The target is a magnesium transporter from Verrucomicrobiota, or possibly one domain of it. Its binding site is mostly β-strands, and the 75-residue minibinder pairs a strand of its own with one of them. The structures and outcomes here are model predictions, so experiments could tell a different story.

Target sequence: MPSLDHPEDRPHPFVYFIKIRNHSNERVCIQGRKWLVHEDATDDVIVVEGDGVVGQTPNLGPGEEFSYNSYHVTRGSGHAEGAFFGLTENGRRIVVRIPRFIMKLPEWA

Starting binder: MKFYELLEYAKLLGGYPRVLKAPALFDDDDDDDDDDNYVEIELFVFPLTMKEFKRLIKEAKEKGINFDFDGFPFR

Co-folded model of the target and the binder:
């Protein structure tokens, strides 16, 4: 039974740049992330989660930052939301939530 | 700074980015009176054509910027 929920072509790159900055007086280690990506053309939600960010666990003292870039190739417009997870030096768990944002294709071609 | 150079180039290719700032949730309400303690996220998202994307990758290589990944989204 072939399904239309098997995406075969994702020709539309979305490039993103992320900067994480610690504005607290505690050292914070970012230990993982989870993303939910919804494509408008389907009812499917792509879940991406795991340890680290870009294979690293940034350990940020007060005022320090970590920057990275990445990309996502999709079939069309959609939206995403996510979270980063970490620990402070005192062992408190943190969640840094990224509110839902739109990934809209430019009007072209 | 190589990250910011690539970001500026992406702005030229892909138009205006979306920028988000998101504070961290450290603890429950008993310790949340300290409004000066948070983690900030800035996120810039650029929709690009495949042609523009290939140009960005080429520029990153020339600048020695690791445009990392296995192509997995939101890594």
């Amino acid at each position: 039974m072939p399904s239309l929920d098997h995406p075969e072509d994702r020709p539309h790159p979305f490039v993103y740049f992320i900067k994480i900055r610690n504005h607290s007086n505690e050292r914070v280690c970012i230990q993982g992330r989870k993303w939910l990506v919804h494509e408008d053309a389907t009812d499917d939600v792509i879940v991406v989660e795991g340890d680290g960010v870009v294979g690293q666990t940034p350990n940020l003292g007060p005022g320090e930052e970590f920057s990275y870039n990445s990309y996502h190739v999709t079939r069309g417009s959609g939206h995403a939301e996510g979270a980063f997870f970490g620990l402070t030096e005192n062992g408190r768990r943190i969640v840094v939530r990224i509110p839902r944002f739109i990934m809209k294709l430019p009007e072209w071609a | 700074m190589k990250f910011y150079e690539l970001l500026e180039y992406a702005k030229l290719l892909g138009g205006y980015p979306r920028v988000l700032k998101a504070p961290a949730l450290f603890d429950d309400d008993d310790d949340d009176d300290d409004d000066d303690n948070y983690v900030e996220i800035e996120l810039f998202v650029f929709p690009l054509t495949m042609k523009e994307f290939k140009r960005l990758i080429k520029e990153a290589k020339e600048k020695g910027i690791n445009f990392d990944f296995d192509g997995f989204p939101f890594r």

Each round mutates the running best, initially this binder, and mutations carry forward only when they improve on it.

## Round 1: The pairing strand

L43→R and F44→L change the binder's second strand, where L43 touches target Y16, I18 and F101, and F44 pairs with target F17. The result is a poorer predicted binder, with no reliable placement on the target. Putting a charge among hydrophobic residues is a likely cause.

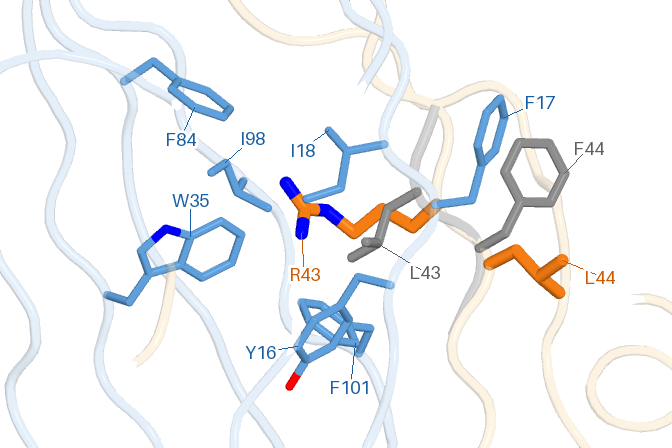
L43→R and F44→L near target Y16, F17, I18 and F101, with old side chains gray, new ones orange and target residues blue. Throughout, dashed lines are the polar contacts of just the one model drawn; a bond that most other predictions lack is treated as absent in the text.

## Round 2: Three aromatics and a glutamate

Y4→F and E40→Q alter hydrogen-bond partners of target K19 and H23, while F46→D and F67→S replace rings lying against target F17 and V15. The variant comes out behind in the prediction. Its position is uncertain, perhaps because polar groups replace two hydrophobic anchors.

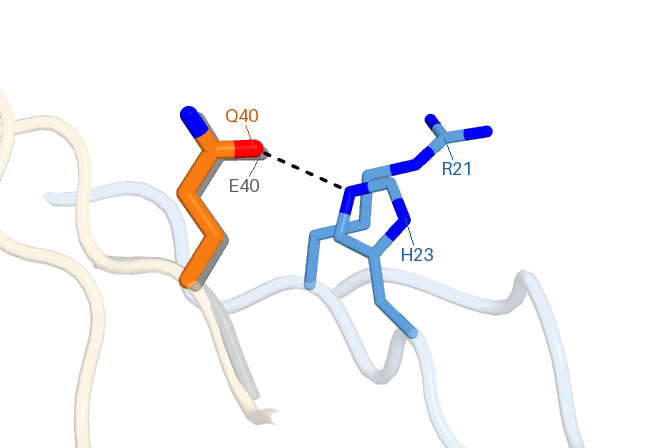
E40→Q beside target R21 and H23.

## Round 3: Loop hydrophobics

L48→I and F67→Y change residues touching target V15, and F69→A and F74→L change two that graze the target. Predicted binding is about the same. I48 keeps the backbone bond to target P13, while the other three make no lasting contact, suggesting those phenylalanines contribute little here.

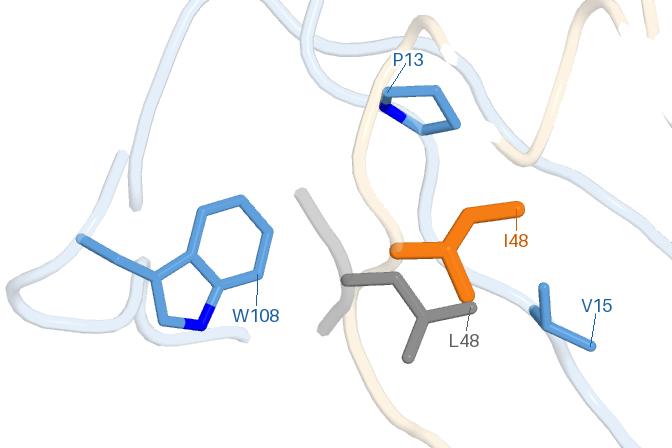
L48→I with target P13, V15 and W108.

## Round 4: First helix and tail

A10→K replaces a contact with target F17, and P73→I a residue brushing target V48 and H72. The prediction hardly moves. I73 settles against V48 while K10 leaves F17, so gain and loss may cancel.

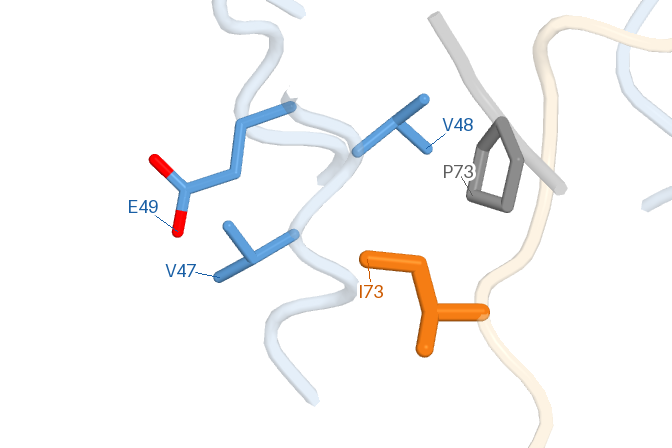
P73→I near target V47, V48 and E49, with the old binder overlaid on the new pose.

## Round 5: Both strands

R18→Q changes a residue that skims target I102, and I41→V shortens one nestled among target I20, F84, V96 and I98. Together they are predicted to boost binding, giving a new running best. V41 keeps those partners, Q18 stays peripheral, and binder V39 reaches target I94. Valine may fit more comfortably, though neither mutation is tested alone.

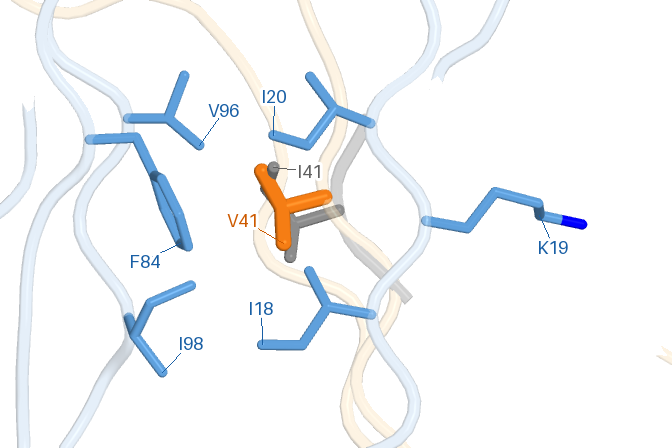
I41→V among target I20, F84, V96 and I98.

## Round 6: Strands and loops

This round combines L25→Y, F44→P, L48→M and R75→N. L25 grazes target I94 and V95, and the others make backbone bonds to target F17, P13 and V54, respectively. The combination is predicted to destabilize the complex. N75 adds hydrogen bonds to target R33 and S70, but binder V39 and V41 lose some packing. P44 still bonds to F17, yet proline lacks a backbone NH and may strain the strand.

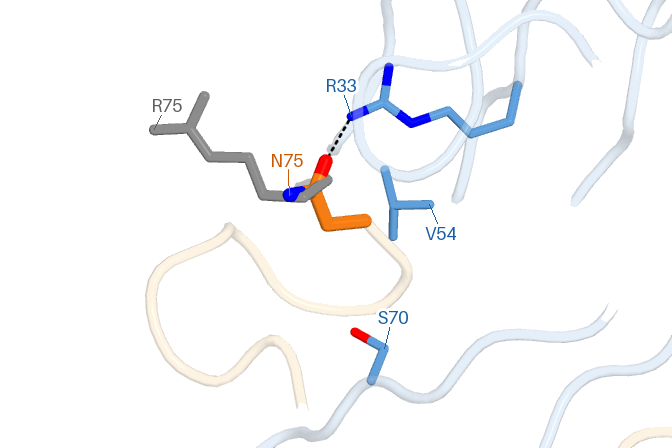
R75→N with target R33, V54 and S70.

## Round 7: Either side of the pairing strand

F26→L changes a loop residue with no stable contact in the running best, and L48→M one resting on target V15. This design is predicted to bind more tightly, and both mutations stay. L26 meets target S24, T88 and I94, while M48 preserves leucine's contacts. The new packing is a plausible explanation, though the two effects aren't separated.

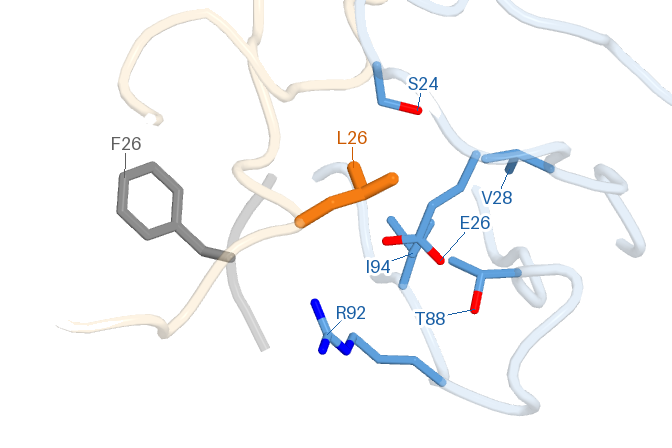
F26→L near target S24, T88 and I94, with the old binder overlaid on the new pose.

## Round 8: Around the salt bridge

A10→S, V41→I, E42→R and T49→S come together. A10 touches target F17, V41 the patch around target F84, and T49 target W108, while E42 forms a salt bridge with target K19. Predicted binding is far weaker. R42 puts a positive charge beside K19, and S10 loses F17. Turning attraction into repulsion probably contributes.

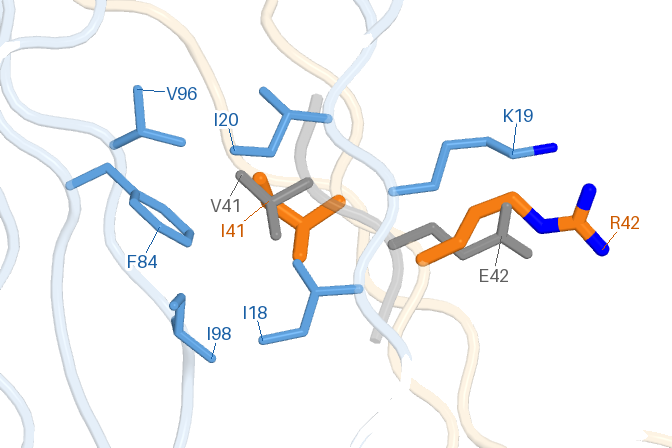
V41→I and E42→R with target K19, I20, F84 and V96.

## Round 9: Position 46

F46→N replaces a residue that pairs with target V15 and lays its ring on target F17. This single mutation is predicted to diminish binding greatly. The backbone bond survives but the F17 contact disappears, suggesting that strand pairing here needs hydrophobic support.

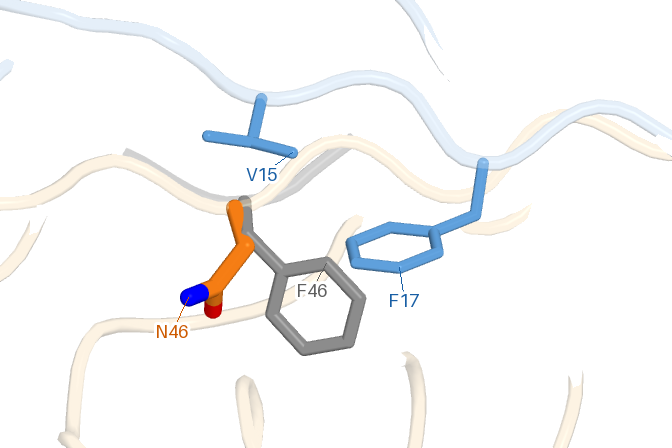
F46→N beside target V15 and F17.

## Round 10: Branching and charge

The mutations are L20→I, L43→I, E62→K and R75→N. Both leucines touch target F101, and L43 also meets Y16 and I18 there. E62 has no regular partner, and R75 brushes target V47 and V48. The variant comes out ahead in the prediction and becomes the running best.

I20 adds target P99, I43 trades F101 for target W35 and I98, and K62 stays free. N75 hydrogen-bonds to target R33, V54 and S70. Strand-friendly isoleucines and an anchored tail may both help, with the tail's benefit perhaps outweighed in round 6.

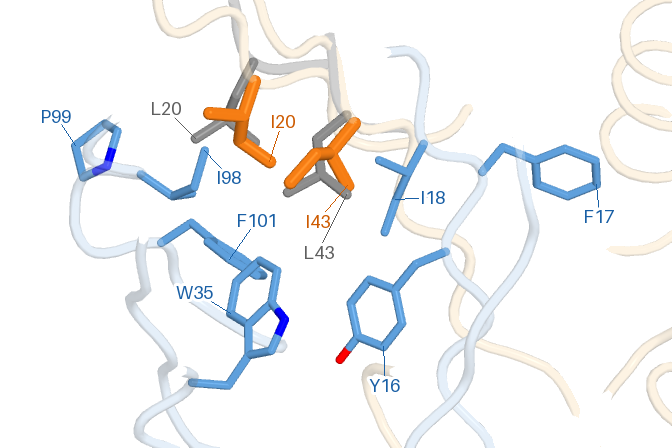
L43→I and L20→I among target Y16, I18, W35, I98, P99 and F101.

## Round 11: Four rings

Y4→R changes a hydrogen-bond partner of target K19 and E65, and P47→V a neighbor of target F14 and P106. F53→W and F67→L alter residues on target V15. A far poorer predicted binder results. V47 and W53 keep the old contacts, but R4 disengages and L67 loses V15. Those losses may matter, although similar ones were tolerated in round 3.

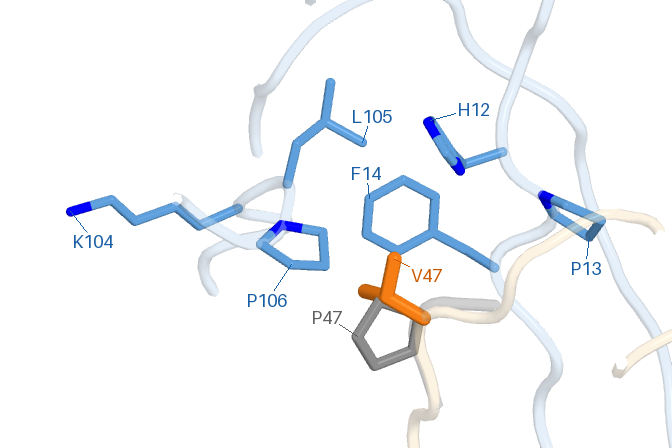
P47→V near target F14 and P106.

## Round 12: First helix and acidic loop

L6→N replaces a contact with target F17, and N37→E a residue bonded to the backbone of target N25. The pair is predicted to destabilize the complex severely. N6 loses F17, and E37, though bonded to N25, sits near target E26. Lost packing and charge repulsion could both be responsible.

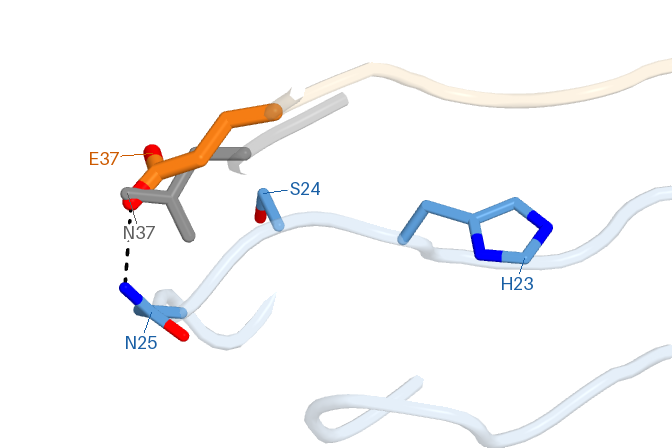
N37→E beside target H23, S24 and N25.

## Round 13: Position 18

Q18→I changes a residue in light contact with target F101 and I102. The design is predicted to bind more weakly. Binder I18 only skims I102, a difference too small to explain the result.

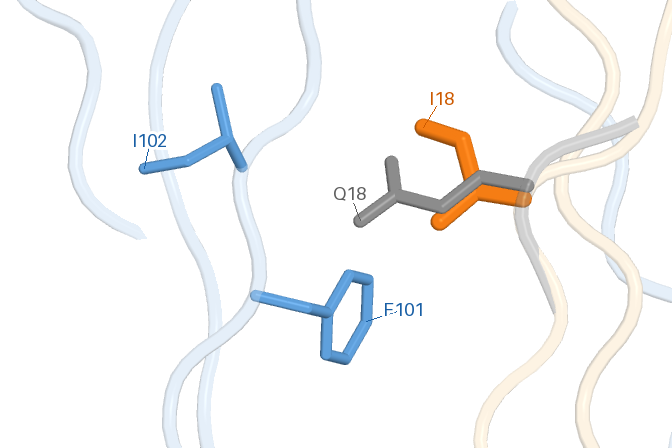
Q18→I with target F101 and I102.

## Round 14: Position 70

D70→S removes a charge from a loop residue with no consistent target contact. It is predicted to stabilize the complex and is kept. The serine merely grazes target Y71, but binder N66 gains a hydrogen bond to target Q56, and binder V45 meets target F14. The benefit may be indirect, through a resettled loop.

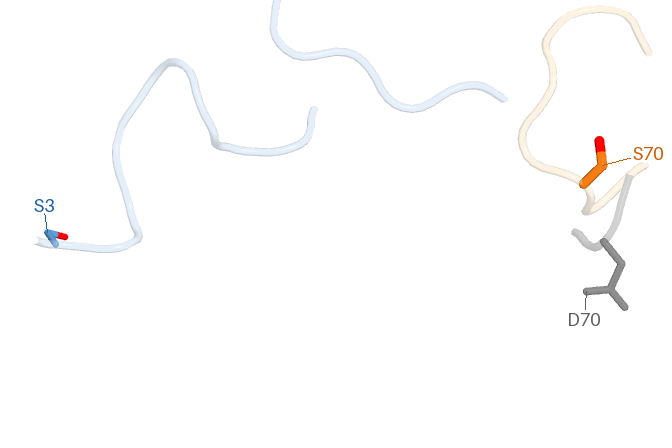
D70→S with target S3.

## Round 15: Longer strand side chains

A22→M enlarges a residue touching target I98, and E40→R reverses the charge of one paired with target R21. The prediction is essentially level, so the running best stands. M22 adds target P99, and R40 keeps the backbone bond, which probably depends little on the side chain.

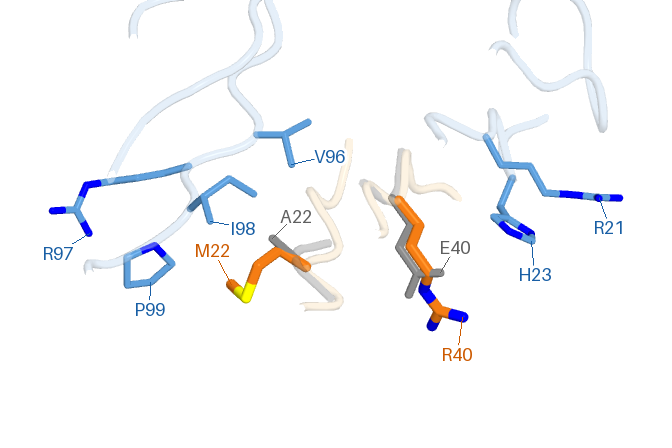
E40→R and A22→M near target R21, H23, I98 and P99.

## Round 16: Two polar swaps

T49→S trims a residue touching target W108, and T49's companion mutation, N75→Q, lengthens one contacting target R33, V48 and V54. The variant comes out behind in the prediction. S49 loses W108, and Q75 still bonds to R33 and V54 but leaves V48. Reduced packing is a likely reason.

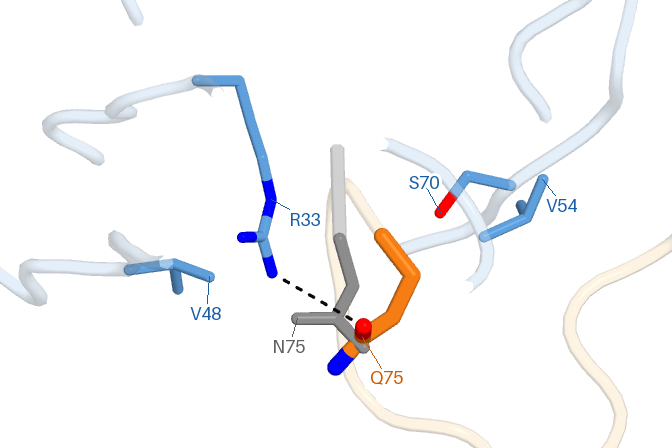
N75→Q among target R33, V48, V54 and S70.

## The resulting design

The overall best comes from round 14 and is a far better predicted binder than the start. It carries R18→Q, L20→I, F26→L, I41→V, L43→I, L48→M, E62→K, D70→S and R75→N.

Final binder: MKFYELLEYAKLLGGYPQVIKAPALLDDDDDDDDDDNYVEVEIFVFPMTMKEFKRLIKEAKKKGINFDFSGFPFN

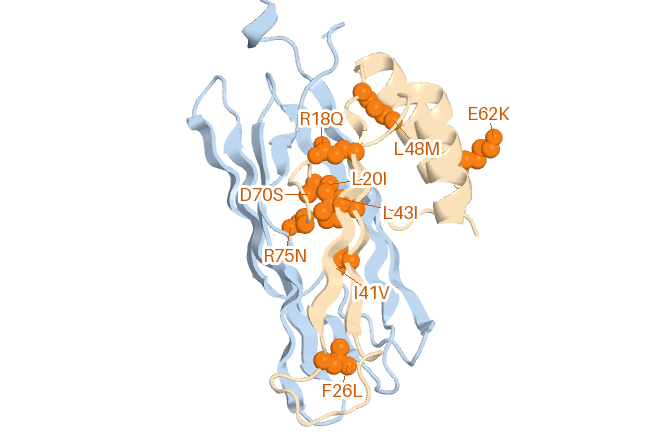
The final complex, with the target pale blue, the binder pale orange and side chains that differ from the start as orange spheres.

## What this target wants

The predictions favor a binder whose residues 38 to 48 pair backbone to backbone with the target from H23 to P13, supported by hydrophobic side chains. The clearest case is binder F46, which covers target F17 alongside F44 and helix residues F3, L6, L7 and A10. The favored design also has β-branched residues at 20, 41 and 43, leucine at 26, and threonine at 49 against target W108, though these were only tested in combinations.

Among the binder's polar residues, the predictions favor E42 opposite target K19, Y4 bonded to target K19 and E65, and N75 reaching target R33. Single mutations support glutamine over isoleucine at 18 and serine over aspartate at 70. They argue against a polar residue at 46, and the combined mutations suggest avoiding proline at 44, a buried charge at 43, a polar residue at 6, and like charges beside target K19 or E26.